# Binder substitutions against bacterial sigma-70 region 2

The target is region 2 of bacterial sigma-70.

Target sequence: MTWDTVALIGRAHQGDKEARDILFHENTGLIYSVAHRFLGRGAEMEDLFQIGSIGLLKAVDKFDLSYDVKFSTYAVPMIAGEIKRFLRDDGMLKVSRSIKRKSISHL

Starting minibinder sequence: PKTISFDEAKQVFEDAGADELLDIAEILVEANGSNEISNADLKSLYAFKQLDEPDEMDMNESADDLIEELESEYPDDEDAKALIELAKKLQ

In silico complex, binder last:
């Protein structure tokens, strides 16, 4: 974690939208790095990036400034967790859509 | 020591066949600008291993507590055994 990141997180926790935007844009490379590991599982990079962005912003909101750790160490599992959940739930949604179509066809 | 060299961690992950953990560990060391794996990095890898949204991580949790959680939640898992082996190096 750089000293700039800690200051920006503190500002974001106080409701500073500019700080939150800076943190997002400075960490887009991290989102892509994590999302790249999930390519080929039925989702495009654009979708994985959008889902991973949710995880990044959750990490910004939840990062405890008392941690003596790099922000990326905290953020990586948050990003990956959103993507993993999306891919699992999307598979469940596809099964649900199939069941829905069978029900409609019987109606 | 409070950290594990990335080369040591890589060997442990390769021996266990923990390919996803190794991939994430590589992302962590690159992002952190380091060649070492800390206790916090092991907690990050554990949270990644959990399939659901990670519960709030306690980055101040000890290596002892991490080992206890891994043994309780994943008693027969090769990824977990690899994480336990690494966490023991930090005790």
């Amino acid at each position: 974690m750089t000293w700039d990141t800690v200051a920006l997180i503190g500002r974001a926790h106080q409701g500073d939208k500019e700080a939150r935007d800076i943190l997002f844009h400075e960490n887009t490379g991290l989102i892509y790095s994590v999302a790249h590991r999930f390519l080929g599982r039925g989702a495009e990079m654009e979708d994985l990036f959008q889902i991973g962005s949710i995880g990044l912003l959750k990490a910004v909101d939840k990062f405890d400034l008392s941690y003596d750790v790099k922000f990326s160490t905290y953020a990586v599992p948050m990003i990956a967790g959103e993507i993993k959940r999306f891919l699992r739930d999307d598979g469940m949604l596809k099964v649900s859509r199939s069941i829905k179509r069978k029900s409609i066809s019987h109606l | 020591p409070k950290t594990i060299s990335f080369d040591e961690a890589k060997q442990v992950f390769e021996d266990a066949g923990a390919d996803e953990l190794l991939d994430i560990a590589e992302i962590l060391v690159e992002a952190n600008g380091s060649n070492e794996i800390s206790n916090a990095d092991l907690k990050s890898l554990y949270a990644f291993k959990q399939l659901d949204e990670p519960d709030e991580m306690d980055m101040n949790e000890s290596a002892d507590d991490l080992i206890e959680e891994l043994e309780s939640e994943y008693p027969d898992d090769e990824d977990a055994k690899a994480l336990i082996e690494l966490a023991k190096k930090l005790q």

The structures and binding changes described here are computational predictions, not experimental observations.

## The binder's second helix

The first candidate carries N32L, and its predicted binding is diminished. In the binder's second helix, N32 hydrogen-bonds to target S72 and T73, rests against target K70 and makes a backbone hydrogen bond with it. Leucine keeps only the packing on K70. The site probably needs the polar amide, which a hydrocarbon of similar size cannot replace.

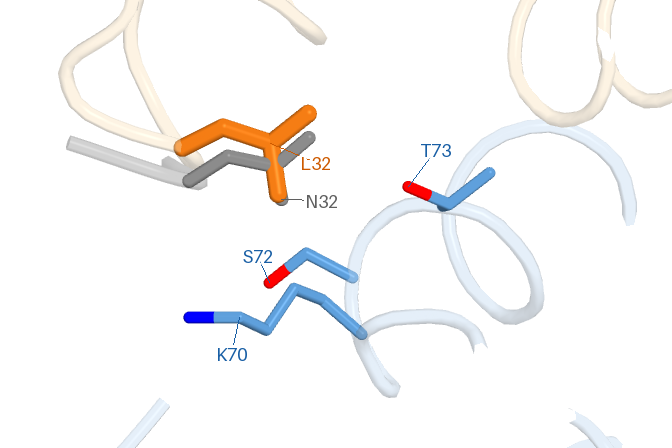
Binder N32L near target K70, S72 and T73, with the old side chain gray, the new one orange and target residues blue. Dashes in these pictures mark polar contacts in a single prediction; only those that persist from model to model count as bonds in the text.

With I27D, modelled binding suffers. Binder I27 lies against target S33, V34 and R37. Aspartate gains a hydrogen bond to S33 and a salt bridge to R37, but leaves V34. The new polar contacts apparently do not repay the lost hydrophobic packing and the cost of drawing a charge out of water.

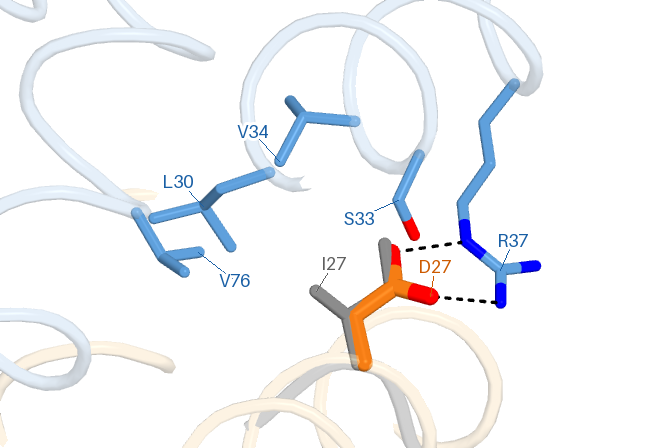
Binder I27D with target L30, S33, V34, R37 and V76.

## The third helix and the loop after it

Changing the binder by E53Q has no net effect on predicted binding. This loop glutamate only grazes target R85, and glutamine finds no stable partner, so the charge seems to contribute little.

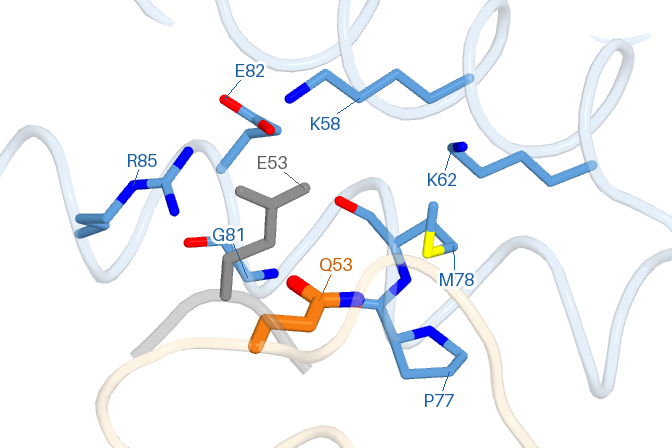
Binder E53Q with target K58, K62, P77, M78, G81, E82 and R85.

The E53D candidate also preserves computed binding. The shorter acid has the same marginal contact with target R85, again suggesting a peripheral position. The parent sequence keeps E53.

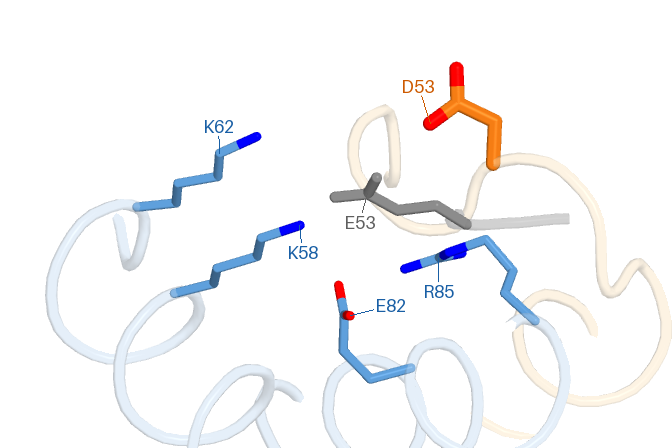
Binder E53D with target K58, K62, E82 and R85.

As for A47R, predicted binding is essentially unaffected. In the third helix, binder A47 sits on target P77, whereas arginine reaches target M78. Binder P54 and M57 also lose P77, while binder L51 engages target R85 and binder E20 pairs with target K84. Gains and losses appear to cancel, and the substitution is not retained.

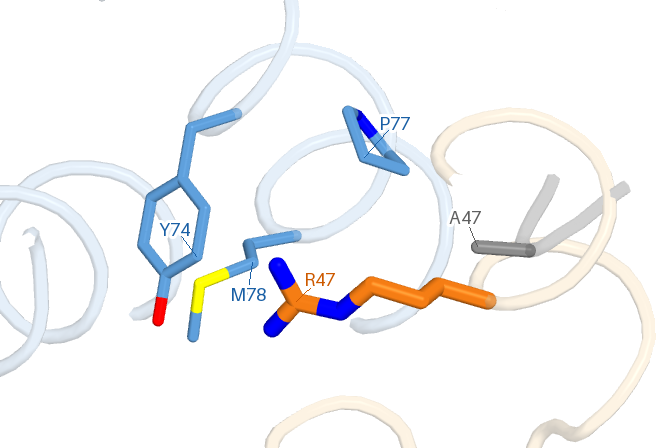
Binder A47R with target Y74, P77 and M78.

## The target's basic residues and the T73 surface

The binder is changed by E20K, K49R and D52M together, and predicted binding is impaired. Binder E20 and D52 form salt bridges with target R41 and R88, respectively. Lysine instead puts a positive charge near R41, and methionine has no lasting contact. Position 49 only brushes target K84 with either side chain. The lost charge pairs are the likeliest cause, though their shares cannot be separated.

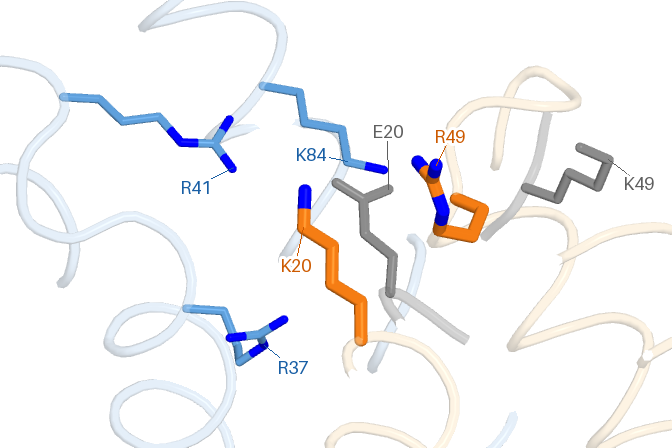
Binder E20K and K49R with target R37, R41 and K84.

A candidate combining E20R, A31Y and S44K has greatly diminished predicted binding, and no reliable bound arrangement emerges. In the parent sequence, E20 pairs with target R41, A31 lies just within reach of target L30 and S72, and S44 packs against target T73 and P77 while hydrogen-bonding to the T73 backbone. Charge reversal and crowding are both plausible explanations, but there are no dependable new contacts to test them against.

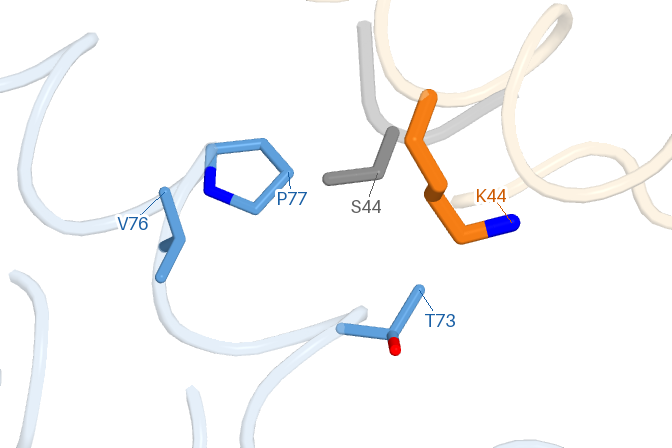
Binder S44K with target T73, V76 and P77.

## The target's tyrosine patch

With M59Y, predicted binding improves. Binder M59, in the loop, packs against target Y67, V69 and Y74, and tyrosine keeps the same partners. Nearby, binder D55 gains contact with target M78, while binder M57 loses target Y74 and P77. A broad, rigid ring may suit this aromatic patch better than a flexible methionine. M59Y becomes part of the parent sequence.

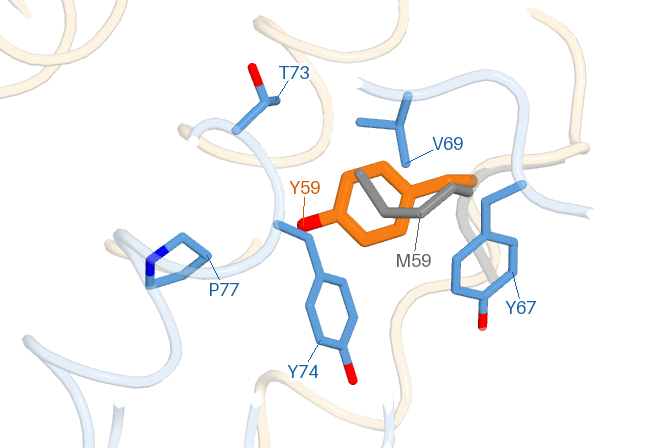
Binder M59Y with target Y67, V69, T73, Y74 and P77.

## Around target R37 and P77

Introducing D23R, F48I and P54F brings a large impairment in modelled binding. Arginine at binder position 23 still touches target R37 but forfeits the aspartate's salt bridge and backbone hydrogen bond. Isoleucine at 48 contacts target P77 in place of the phenylalanine's partners, A80 and K84. Phenylalanine at 54 keeps target M78 but loses P77. Binder E20 also parts from target R41. Both charge matching and shape fit seem disturbed, and no single substitution can be blamed.

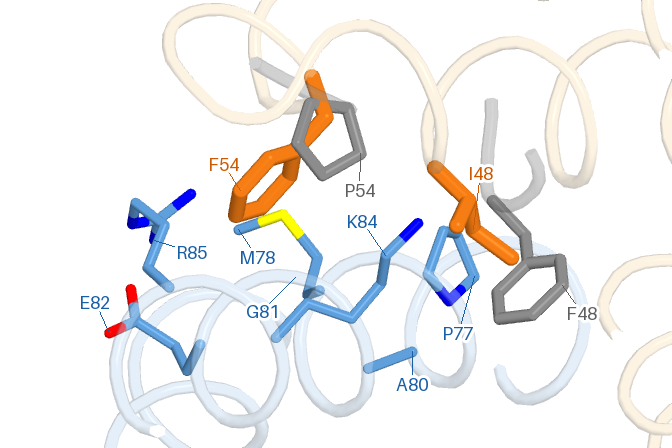
Binder F48I and P54F with target P77, M78, A80, G81, E82, K84 and R85.

In the S44I candidate, predicted binding is sharply diminished. Isoleucine still packs against target T73 and P77 but lacks the serine's hydrogen bond to the T73 backbone. Binder D41, A47 and D52 also lose their contacts with target T73, P77 and R88, respectively. A small hydroxyl side chain probably lets the third helix sit close, whereas a branched one pushes it away.

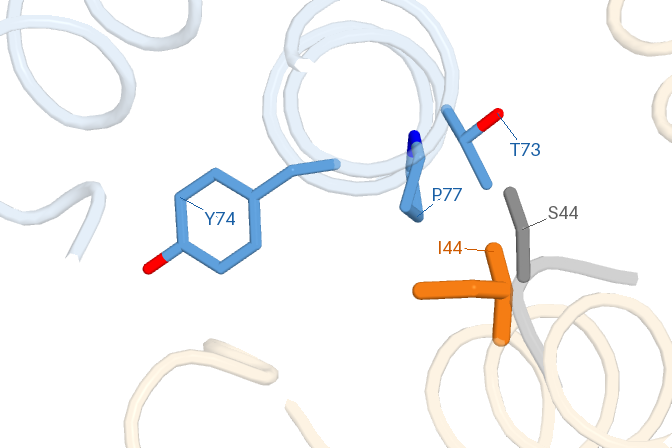
Binder S44I with target T73, Y74 and P77.

## The interface edges and the target's K70–T73 stretch

Under E26N, Y59F and N60Y, computed binding is about unchanged, although the binder shifts on the target. Position 26 gives up its salt bridge to target R37. Phenylalanine at 59 retains only target Y74, and tyrosine at 60 keeps target Y67 but loses the hydrogen bond to the target's D68 backbone. New contacts, from binder I24 to target R37 and binder K49 to target I104, may compensate. The shift makes individual effects hard to read, and the parent sequence stands.

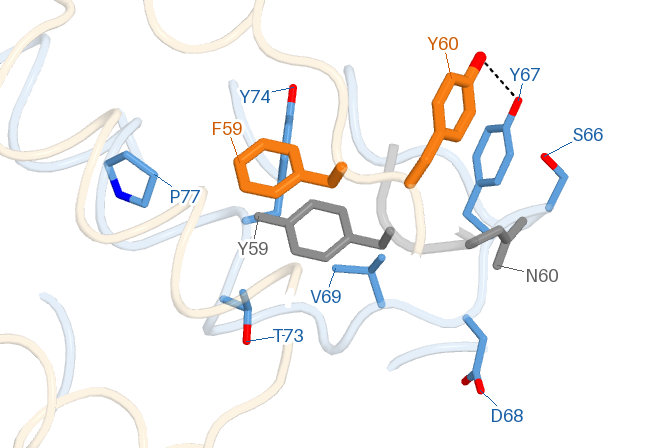
Binder Y59F and N60Y with target S66, Y67, D68, V69, T73, Y74 and P77.

Changing the binder by N32Y impairs predicted binding. Like leucine, tyrosine packs against target K70 but loses the hydrogen bonds to K70, S72 and T73. It does carry a polar group, so the asparagine's short reach and geometry probably matter as well as its polarity.

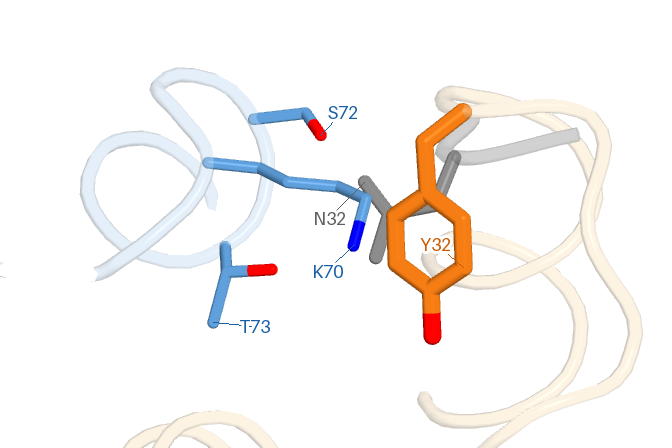
Binder N32Y with target K70, S72 and T73.

The A31P candidate has much diminished predicted binding. Alanine only skims target L30 and S72, and proline still skims S72. The larger changes are nearby: binder N32 loses its packing and backbone hydrogen bond with target K70, and binder L28 leaves target T73. Proline lacks a backbone NH and likely distorts the helix that positions these residues.

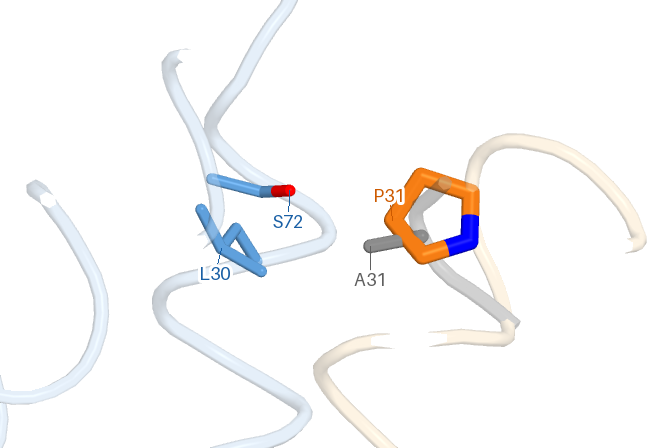
Binder A31P with target L30 and S72.

## The third helix and its flanking contacts

With S44H, F48H and D52A, modelled binding suffers badly. Histidine at 44 spreads over target V69, T73, Y74 and P77 but loses the hydrogen bond to the T73 backbone. Histidine at 48 keeps its packing on target A80 and K84 without the backbone hydrogen bond to K84. Alanine at 52 loses the aspartate's bonds to target R85 and R88. The result fits a need for serine at 44 without isolating it, and wider contact does not rescue this candidate.

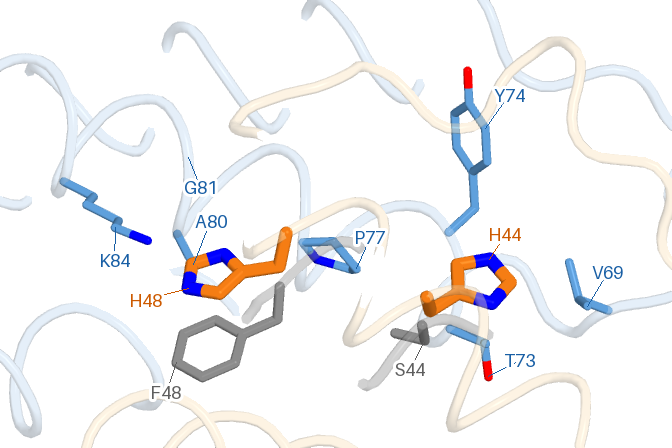
Binder S44H and F48H with target V69, T73, Y74, P77, A80, G81 and K84.

The binder is changed by E26Y, D41L and Y59W, and a severe impairment is predicted, with no trustworthy placement on the target. The substitutions remove the acids that pair with target R37 and hydrogen-bond to target T73, and enlarge the ring facing the tyrosine patch. The earlier E26N candidate loses the R37 salt bridge without an overall penalty, so that loss seems insufficient by itself. The cause remains unresolved.

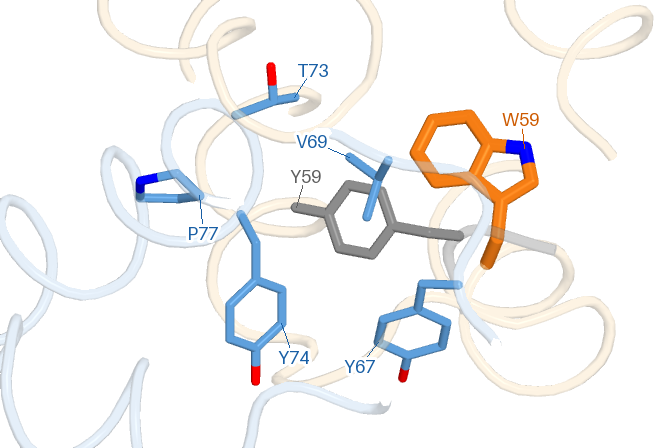
Binder Y59W, with the variant laid onto the parent's pose, beside target Y67, V69, T73, Y74 and P77.

In the K49S candidate, predicted binding is preserved. Lysine and serine both make only glancing contact with target K84, so this third-helix position appears to contribute little. The parent sequence keeps K49.

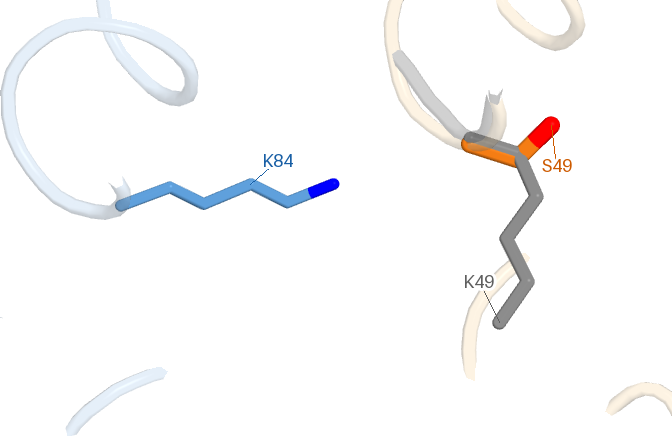
Binder K49S with target K84.

## The second helix and the loop

With A31L, K49Y and N60Q, computed binding suffers greatly. Leucine at 31 packs against target L30 and S72, which alanine hardly reaches. Tyrosine at 49 trades a faint contact with target K84 for one with target R97. Glutamine at 60 loses the asparagine's packing on target Y67 and its hydrogen bond to the target's D68 backbone. Crowding at 31 and the loss at 60 may both contribute, but the contacts do not clearly explain so large a decline.

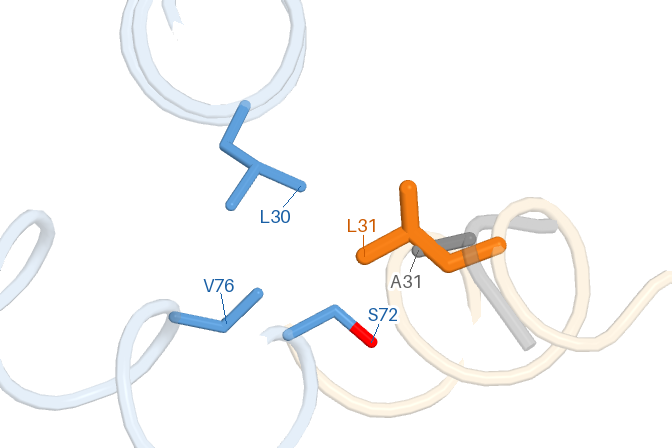
Binder A31L, with the old binder laid onto the new pose, beside target L30, S72 and V76.

Changing the binder by I27V, L51A and E71R enhances predicted binding. Valine keeps the isoleucine's packing on target S33, V34 and R37. Alanine at loop position 51 packs against target K84 and makes a backbone hydrogen bond with target R85, where leucine has no steady contact. Position 71, in the fourth helix, has no steady target partner before or after. The smaller residue may let the loop settle closer, though none of these substitutions is tested alone. All three enter the parent sequence.

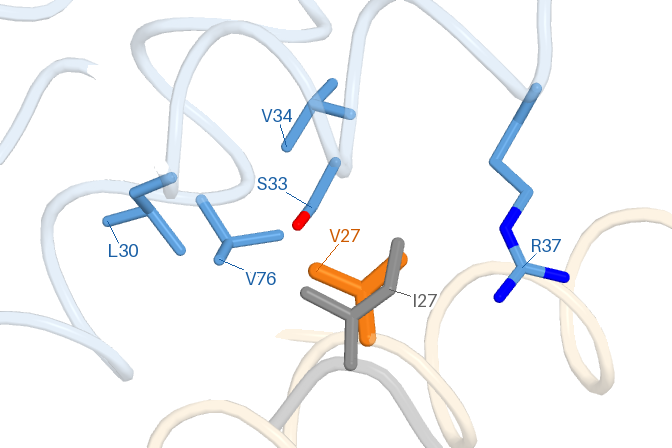
Binder I27V with target L30, S33, V34, R37 and V76.

The P54E candidate has diminished predicted binding. Binder P54 packs against target P77 and M78, and glutamate exchanges this for a salt bridge with target K62. Binder D55 loses its own bridge to K62, and binder F48 loses its backbone hydrogen bond with target K84. The new charge pair thus seems merely to replace an existing one, at the cost of the proline's packing and rigidity.

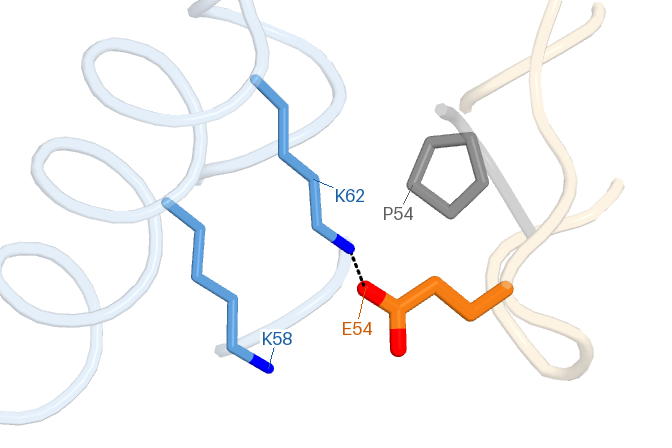
Binder P54E, with the old binder laid onto the new pose, beside target K58 and K62.

## What the target favors

The best design carries I27V, L51A, M59Y and E71R. It is predicted to bind far better than the starting sequence, with a confidently modelled interface.

Best sequence: PKTISFDEAKQVFEDAGADELLDIAEVLVEANGSNEISNADLKSLYAFKQADEPDEMDYNESADDLIEELRSEYPDDEDAKALIELAKKLQ

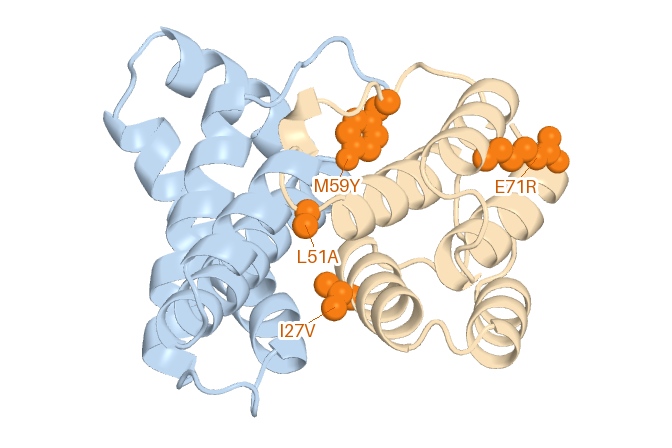
The whole final complex, with the target pale blue, the binder pale orange and side chains that differ from the start as orange spheres.

The predictions favor short polar side chains facing the target's K70, S72 and T73. Binder N32 and S44 have the clearest support from single substitutions, and binder D41 adds a hydrogen bond to T73. Beside N32, alanine is the preferred residue at binder position 31: proline is strongly disfavored, and larger side chains appear only in candidates with much weaker predicted binding.

Around this polar center, the predictions favor well-fitted packing. That means valine or isoleucine at binder 27 against target V34, tyrosine at 59 against target Y67, V69 and Y74, and proline at 54 against target P77 and M78. The best design also keeps binder F48 against target F38, A80 and K84, and places A51 beside target K84 and R85.

The target's basic residues are met by binder acids: E20 with R41, D23 and E26 with R37, D52 with R88, and D55 with K62. Their individual values are untested, but every candidate that reverses one of these charges has weaker predicted binding. Binder positions 49 and 53 tolerate the single substitutions tried, and 47 accepts arginine. The predictions argue against adding bulk at 32 or 44, placing proline at 31, and trading hydrophobic packing at 27 or 54 for a salt bridge.